Substitutions in a minibinder against a halobacterial N-acetyltransferase

The target is an N-acetyltransferase from Halobacteria.

Target sequence: MTDSPPSERTTEPTGSIRDADPEDCPALLAIGTALDRQNPELLSVLGGGAGTVLVSEGPDGPAGYLAAVPCGEVVHVAEVAVAPDRRREGRATDLLVTLARRTDADRIRLAVAPDNGPALACYRSVGFSVVGRDDDYFEGEPALIVERSADPGGPDP

Starting binder sequence: QFNRAWQEEFGSLDELAKFKERLEEKVKKIKKRPESKGKEHRIEMLEEIIKIVEEILRANGYKV

Predicted structure:
Amino acid sequence: MTDSPPSERTTEPTGSIRDADPEDCPALLAIGTALDRQNPELLSVLGGGAGTVLVSEGPDGPAGYLAAVPCGEVVHVAEVAVAPDRRREGRATDLLVTLARRTDADRIRLAVAPDNGPALACYRSVGFSVVGRDDDYFEGEPALIVERSADPGGPDP
Amino acid sequence: QFNRAWQEEFGSLDELAKFKERLEEKVKKIKKRPESKGKEHRIEMLEEIIKIVEEILRANGYKV
């Protein structure tokens, strides 16, 4: 009965996370307009320099991205965004897990608004925990600093 | 080492240098604030981005 393939949305490559190409920039900038604090220059700086820009590939092109800055034993996620119509598909999770598998850093760290419940739930589901706070991180608004090990030593699910 | 295929996507080197200046001013402002764990995290990230921009500018012959 459930052998039918009508739920073929999963036939697309799951975990189709790839490095960004320069040709992705217009699409990634468009996705990033959903961020309150997008820095358009970051994509080319990190993608063309020593950073990391990962893309979550969707059926019609990029559906999300992550831009990360290596800083010694920590990799900082500067931006992570998923197109509004592509949320609830696990793309932010896939981006974060892929970064964790690829990075040479020991830990992954990022900042998130305390009232962003959906983002906090996502980060906790992939192993992040709160390690700090700044009451004036986002230009007068607070941020929680969340962190996880890049190479979790626990058993996989 | 800078990936030259990306050079065409970030505009002029003058614009990149202006981006660096904005980051430097942001770091100066953040450093004046009281200590917090979030402050340290933000400064670390911004200073590393500045270093990456400096390497790109230097690799392209831009006088920093």
């Amino acid at each position: 009965m459930t052998d039918s393939p009508p739920s073929e949305r999963t036939t697309e490559p799951t975990g189709s996370i790839r490095d960004a190409d320069p040709e992705d920039c217009p699409a990634l900038l468009a996705i990033g307009t959903a961020l309150d604090r997008q820095n358009p220059e970051l994509l080319s700086v990190l993608g063309g320099g020593a950073g990391t820009v990962l893309v979550s590939e969707g059926p019609d092109g990029p559906a999300g991205y992550l831009a990360a800055v290596p800083c010694g034993e920590v990799v900082h996620v500067a931006e992570v965004a998923v197109a509004p119509d592509r949320r609830r598909e696990g793309r932010a999770t896939d981006l974060l897990v892929t970064l964790a598998r690829r990075t040479d850093a020991d830990r992954i760290r990022l900042a998130v608004a305390p009232d962003n419940g959906p983002a906090l739930a996502c980060y906790r589901s992939v192993g992040f925990s709160v390690v700090g706070r700044d009451d004036d991180y986002f230009e007068g608004e607070p941020a929680l600093i969340v962190e996880r090990s890049a190479d979790p030593g626990g058993p996989d699910p | 080492q800078f990936n030259r295929a990306w050079q065409e996507e970030f505009g002029s080197l003058d614009e990149l240098a202006k981006f660096k200046e904005r980051l430097e001013e942001k770091v100066k402002k953040i450093k004046k604030r009281p200590e917090s764990k979030g402050k340290e995290h933000r400064i670390e990230m911004l200073e590393e981005i500045i270093k990456i921009v400096e390497e790109i500018l230097r690799a392209n012959g831009y006088k920093v």

All structures and effects described here are predictions, and none rests on a binding measurement.

The first variant has isoleucine in place of Val53, in the binder's third helix, and is predicted to bind about as well as the parent sequence (the leading design at any point, here the starting one). Both side chains rest against the target's Val45, so the extra carbon finds no new partner. Elsewhere, binder Ala5 meets target Pro22, while binder Asn3 and Trp6 lose hydrogen bonds to the target backbone. The substitution is not kept.

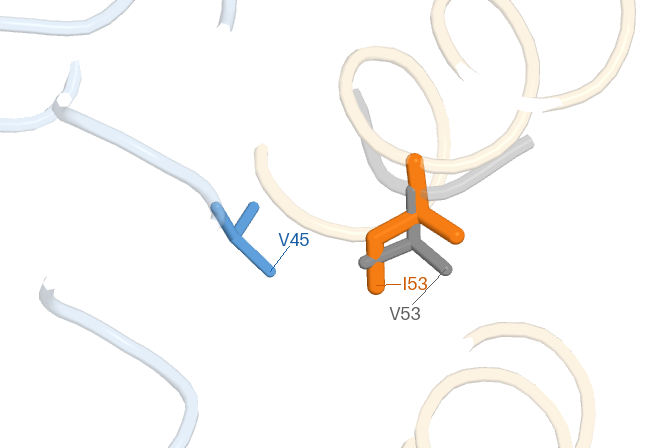
Isoleucine in place of Val53 beside target Val45, with the old side chain in gray, the new one in orange and target residues in blue. Throughout, dashed lines are the polar contacts of just the one model drawn; the text counts only contacts that most of the models share.

Threonine in place of Ser36, in the loop before the third helix, leaves predicted binding essentially unchanged. Serine only grazes the target's Arg133 and Asp134, and threonine grazes Asp134 alone. Exchanging one small hydroxyl side chain for another seems to matter little at this edge of the interface, and Ser36 stays.

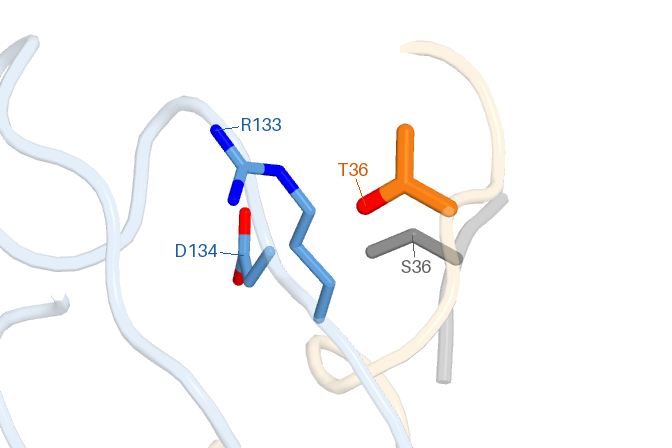
Threonine in place of Ser36, with target Arg133 and Asp134.

With tyrosine in place of Ile49, in the third helix, the binder is far less likely to bind, by the model. Isoleucine sits against the target's hydrophobic Leu42 and Val69. The variant cannot be placed reliably on the target, so its contacts are unknown. A plausible inference is that a large ring with a polar hydroxyl fits this nonpolar site poorly. Ile49 is retained.

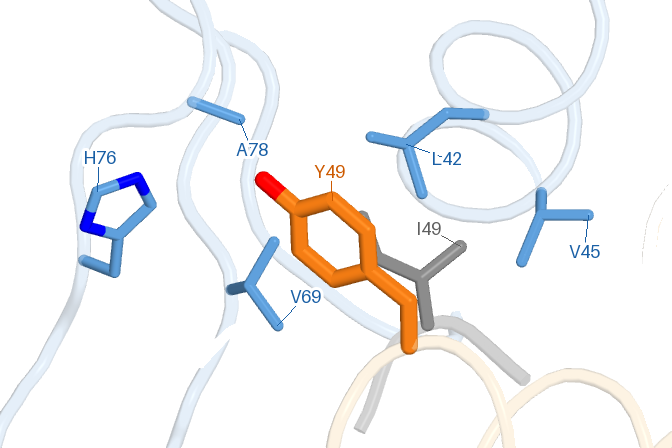
Tyrosine in place of Ile49, with target Leu42, Val45, Val69, His76 and Ala78.

Glutamine in place of Val53 makes no appreciable difference to predicted binding. Like valine and isoleucine, it lies against target Val45, presumably using the nonpolar part of its side chain. Small gains and losses appear elsewhere, including new contacts from binder Phe10 to target Cys25 and Leu43. Position 53 appears tolerant of a polar residue, but valine stays.

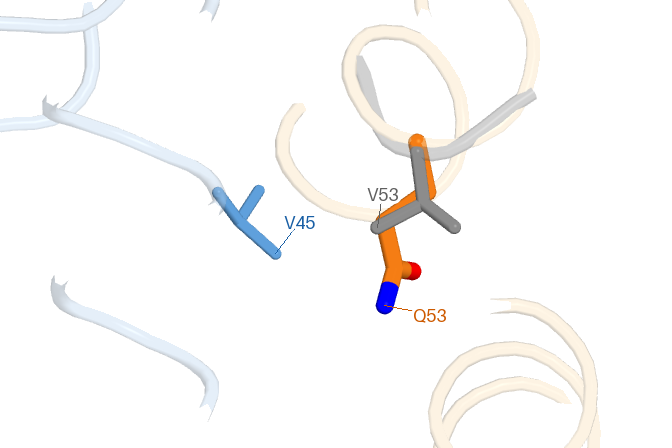
Glutamine in place of Val53, with target Val45.

Serine in place of His41, early in the third helix, is predicted to boost binding. The histidine forms hydrogen bonds with the target's His76 and Tyr137 and presses against Arg109 and Ile145. Serine merely brushes His76, Arg109 and Ile145, while binder Glu44 gains a contact with target Cys71. The direct contacts alone do not explain the gain. One possibility is that the ring crowds this part of the target's sheet, and a small polar residue lets the helix settle more comfortably. This variant becomes the parent sequence.

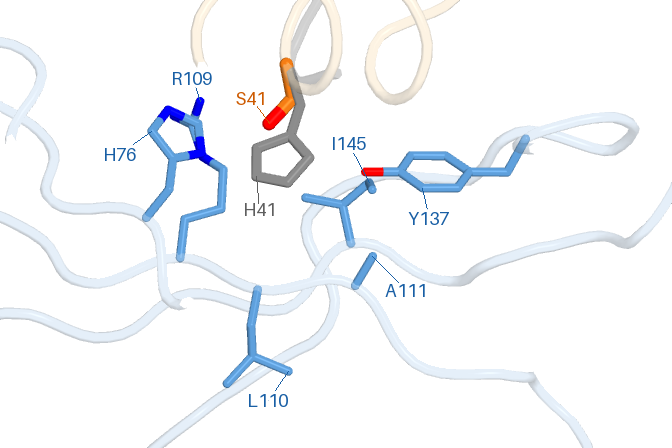
Serine in place of His41, with target His76, Arg109, Tyr137, Ile145 and nearby residues.

The next variant combines glycine in place of Ala5 and methionine in place of Trp6, both in the first helix, with aspartate in place of Ser41. It is predicted to bind far worse. Glycine gives up alanine's light touch on target Pro22. Tryptophan spreads across target Ala20, Asp21, Pro22, Cys25, Ser44, Gly47 and Gly48, of which methionine keeps only Ser44. Aspartate lies against target His76 and forms a salt bridge with Arg109, but binder Glu44 loses its own bridge to that arginine, so the two acids may be competing. This variant alone cannot apportion the loss, and it is dropped.

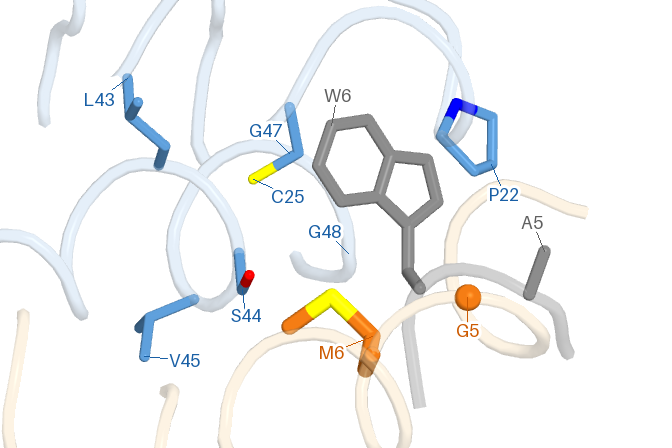
Methionine in place of Trp6 and glycine in place of Ala5, with target Pro22, Cys25, Ser44, Gly47 and nearby residues.

Proline in place of Phe19 and tyrosine in place of Arg22, in the second helix, together with valine in place of Ile52, in the third, are predicted to diminish binding sharply. In the parent sequence, Phe19 covers target Glu41 and Val45, Arg22 forms a salt bridge with that glutamate, and Ile52 touches target Val45, Gly49 and Ala50. The model finds no dependable arrangement for the variant. Proline can disrupt a helix, tyrosine lacks arginine's charge and valine is shorter than isoleucine, so any of them could contribute. None is carried forward.

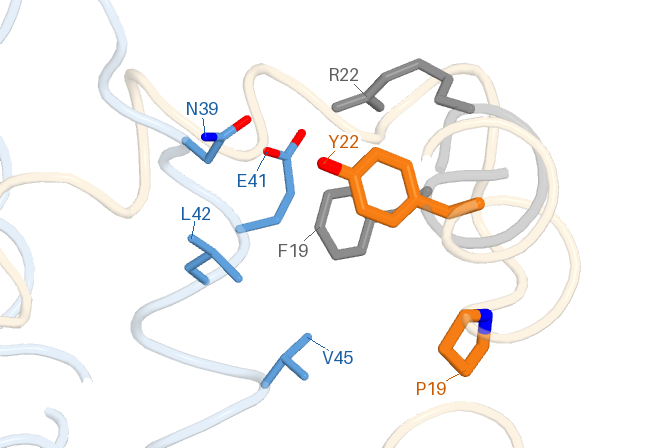
Proline in place of Phe19 and tyrosine in place of Arg22, laid onto the earlier design's pose, with target Asn39, Glu41, Leu42 and Val45.

On its own, glycine in place of Ala5 is predicted to bind much as the parent sequence does. Either residue makes only a glancing contact with target Pro22. The alanine methyl group seems to add little here, which makes glycine an unlikely sole cause of the earlier combination's loss. Alanine remains.

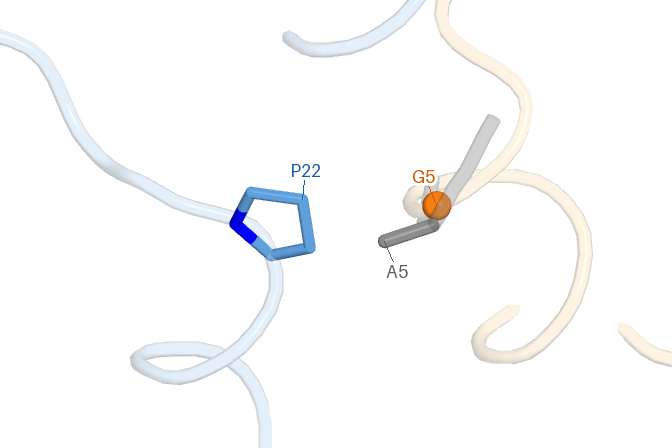
Glycine in place of Ala5, with target Pro22.

Methionine in place of Trp6, also taken singly, is predicted to bind worse. The broad indole ring lies over target Pro22, Cys25, Ser44 and the glycines of the adjoining loop, whereas methionine holds no lasting contact. A narrow, flexible chain probably cannot cover this surface as a flat ring does. The loss is smaller than with Gly5 and Asp41 also present, suggesting that the aspartate, or the combination itself, carries a further cost. Trp6 stays.

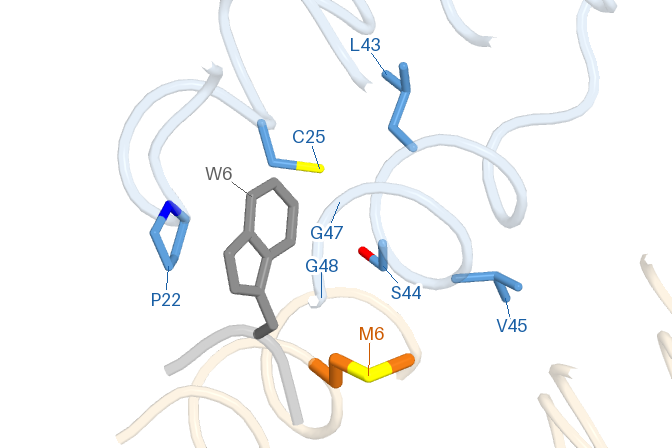
Methionine in place of Trp6, with target Pro22, Cys25, Ser44, Gly47 and nearby residues.

Predicted binding holds steady with serine in place of Gln1, at the binder's N-terminus. Glutamine has no persistent partner on the target, and serine just reaches target Gly48. The end of the chain appears to contribute little either way, and the parent sequence is unchanged.

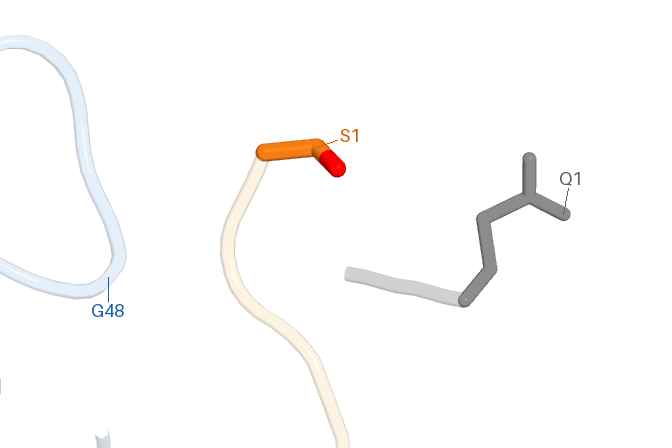
Serine in place of Gln1, with target Gly48 and the old binder laid onto the new pose.

Valine in place of Glu9, in the first helix, makes the binder less likely to bind, by the model. Glutamate touches target Cys25, while valine lies against target Pro40, Glu41 and Ser44. Binder Trp6 also loses hold of target Asp21 and Pro22. The first helix seems to shift, and in this sequence the new contacts may not repay what is given up. The variant is set aside.

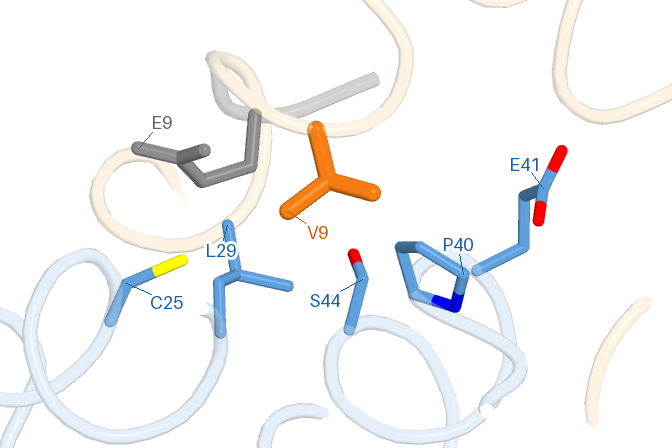
Valine in place of Glu9, with target Cys25, Leu29, Pro40, Glu41 and Ser44 and the old binder laid onto the new pose.

A variant with leucine in place of Arg33, in the loop before the third helix, and arginine in place of Lys37 and proline in place of Ser41, within that helix, is predicted to bind much worse. Arg33 makes a salt bridge and a hydrogen bond with target Asp136, and leucine makes neither. Lys37 touches target Gly132 but sits near the like charge of target Arg109; arginine stays positive and hydrogen-bonds to the backbone of target Val131. Proline contacts Arg109 but may strain the helix. Hydrogen bonds from binder Lys39 to target Asp134 and from binder Glu44 to target His76 also disappear. The causes cannot be separated, and all three substitutions are discarded.

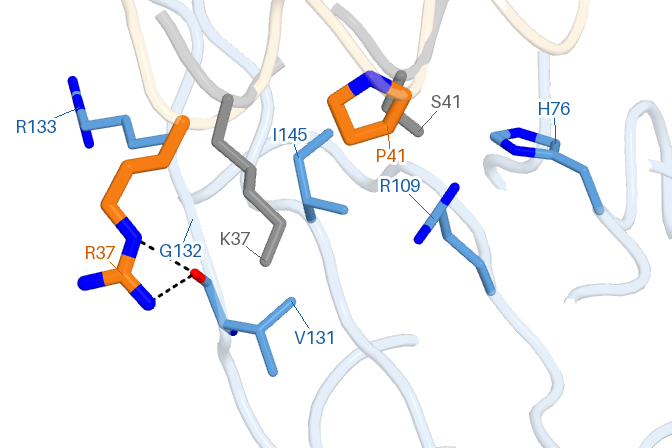
Arginine in place of Lys37 and proline in place of Ser41, with target His76, Arg109, Val131, Gly132, Arg133 and Ile145.

Leucine in place of Glu48, midway along the third helix, is predicted to diminish binding severely. Glutamate lies across target Val69 and Cys71, and the variant has no trustworthy modelled position on the target. The contacts do not explain this, since such neighbors might be expected to suit leucine. Glutamate's unbranched stem may fit better, or its charge may help orient the helix. Glu48 is kept.

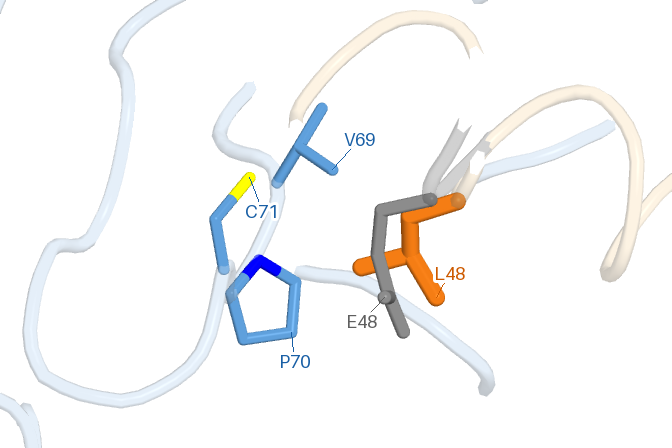
Leucine in place of Glu48, with target Val69, Pro70 and Cys71.

With phenylalanine in place of Ile49, the binder is predicted to bind worse. The ring keeps target Leu42 and reaches Val45 and Leu46, but leaves Val69. In the first helix, binder Trp6 loses target Ala20, Asp21 and Pro22, and binder Glu9 comes near the like charge of target Glu41. An aromatic ring may be bulky enough to displace the binder, and tyrosine's larger penalty could reflect its added hydroxyl. Isoleucine again stays.

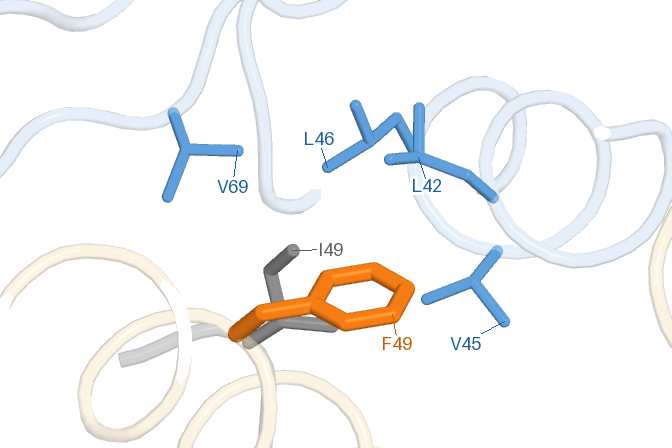
Phenylalanine in place of Ile49, with target Leu42, Val45, Leu46 and Val69.

Asparagine in place of Ala5, tryptophan in place of Glu9 and phenylalanine in place of Gly38, near the start of the third helix, together give a variant that is less likely to bind, by the model. Asparagine, like alanine, only skims target Pro22. The new tryptophan covers target Asp21, Pro22, Cys25 and Ser44, while binder Trp6 loses Ala20, Asp21 and Pro22, so one ring largely takes over from another. Where glycine makes faint contacts, phenylalanine meets target Arg109, Val131, Gly132 and Ile145, and binder Arg42 gains a salt bridge to target Asp134. These added contacts do not account for the loss, and no one substitution can be blamed. The parent sequence stands.

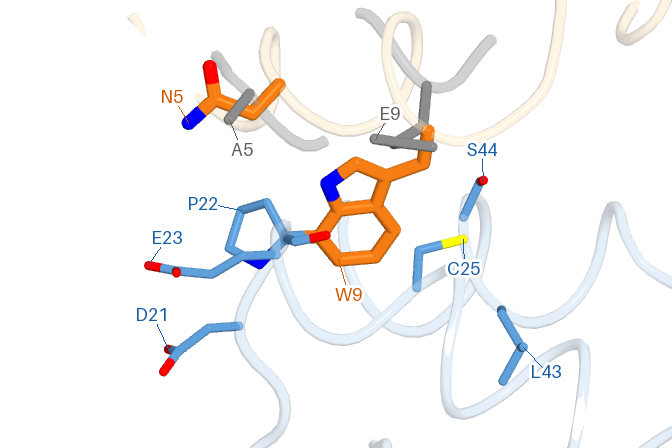
Tryptophan in place of Glu9 and asparagine in place of Ala5, with target Asp21, Pro22, Glu23, Cys25, Leu43 and Ser44.

Tyrosine in place of Glu8, in the first helix, along with valine in place of Glu9 and phenylalanine in place of Lys37, is predicted to boost binding. Glu8 has no regular partner, whereas tyrosine lies on target Cys25 and Pro26. Valine trades Cys25 for target Leu29, Pro40, Glu41 and Ser44. Phenylalanine removes the positive charge near target Arg109 and settles against that residue, Val131 and Ile145. Binder Arg4 gains a salt bridge to target Glu23, and binder Trp6 gives up Ala20, Asp21 and Pro22 but gains a backbone hydrogen bond to Ser44.

Since valine alone is predicted to diminish binding, the gain presumably needs Tyr8, Phe37 or both. Tyrosine may make up for the shifted helix by covering the surface that position 9 leaves, though neither ring is tested separately. All three substitutions enter the parent sequence.

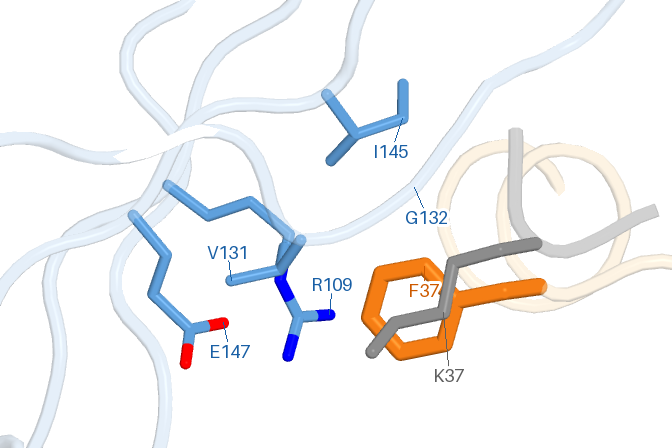
Phenylalanine in place of Lys37, with target Arg109, Val131, Gly132, Ile145 and Glu147.

Leucine in place of Ile49 is about as likely to bind as this new parent sequence, by the model. It keeps target Leu42 and exchanges Val69 for Leu46. Phenylalanine also leaves Val69, so leucine's neutral result suggests that size and shape matter more than that particular contact. Ile49 remains.

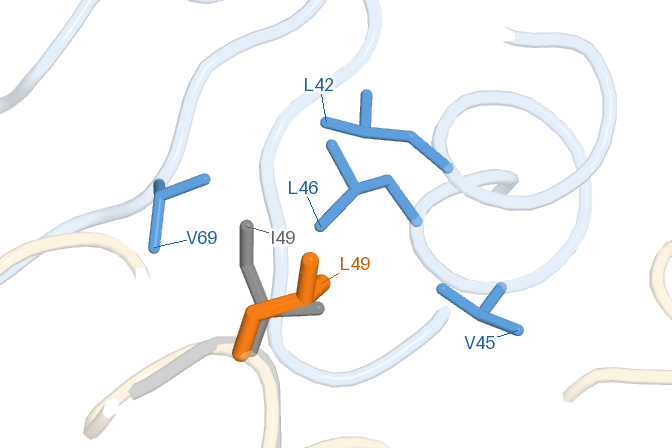
Leucine in place of Ile49, with target Leu42, Val45, Leu46 and Val69.

A variant with lysine in place of Val9, leucine in place of Phe19 and alanine in place of Glu48 is predicted to bind worse. Lysine leaves target Leu29, Pro40 and Glu41, keeping Ser44 and reaching Pro22 and Cys25. Leucine retains target Glu41 but loses Val45, and alanine retains target Cys71 but loses Val69. Binder Trp6 recovers target Ala20, Asp21 and Pro22, while binder Arg4 loses its salt bridge. Thinner coverage of the target's hydrophobic residues is a reasonable explanation, but the individual effects are unresolved. The variant is not adopted.

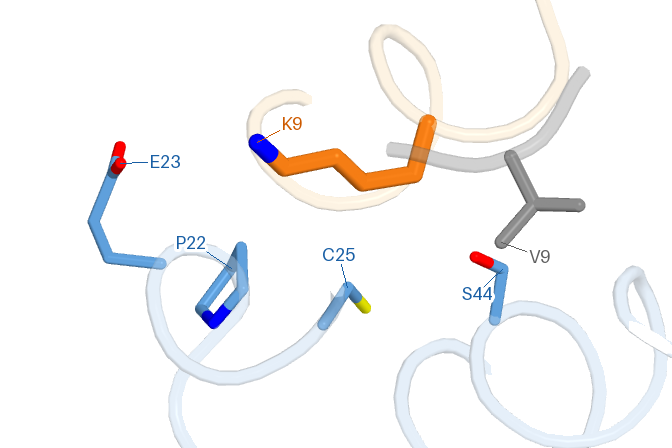
Lysine in place of Val9, with target Pro22, Glu23, Cys25 and Ser44 and the old binder laid onto the new pose.

The best design overall carries Tyr8, Val9, Phe37 and Ser41. It is predicted to bind far better than the starting design, and its interface is modelled with confidence.

Final binder sequence: QFNRAWQYVFGSLDELAKFKERLEEKVKKIKKRPESFGKESRIEMLEEIIKIVEEILRANGYKV

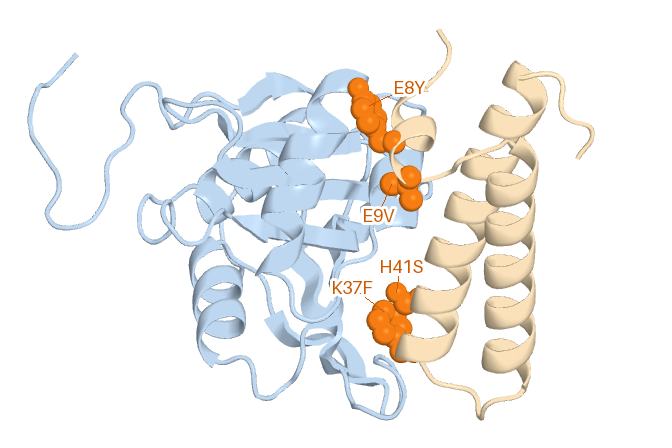
The whole final complex, with the target in pale blue, the binder in pale orange and the side chains that differ from the start as orange spheres.

On the target's helices, the predictions favor nonpolar coverage. Binder Tyr8 lies over target Cys25 and Pro26, with Val9 beside Leu29 and Pro40, although valine is favored only alongside the other substitutions. Tryptophan is preferred to methionine at position 6, a comparison made before its contacts shift. Position 49 suits isoleucine or leucine against target Leu42. Binder Phe19, Val53 and Ile56 surround target Val45, and position 53 also accepts isoleucine or glutamine.

On the target's sheet, the predictions favor small, polar serine at binder position 41 and glutamate rather than leucine at 48, with Met45 against target Val69 and His76. The favored combination also has uncharged, aromatic Phe37 beside target Arg109, Val131 and Ile145. Salt bridges link binder Arg4, Arg22, Arg33 and Glu44 to target Glu23, Glu41, Asp136 and Arg109 respectively, though none is tested alone. The predictions argue against aromatic rings at 49 and histidine at 41 and, less certainly because they appear only in combinations, against aspartate at 41 and proline at 19 or 41.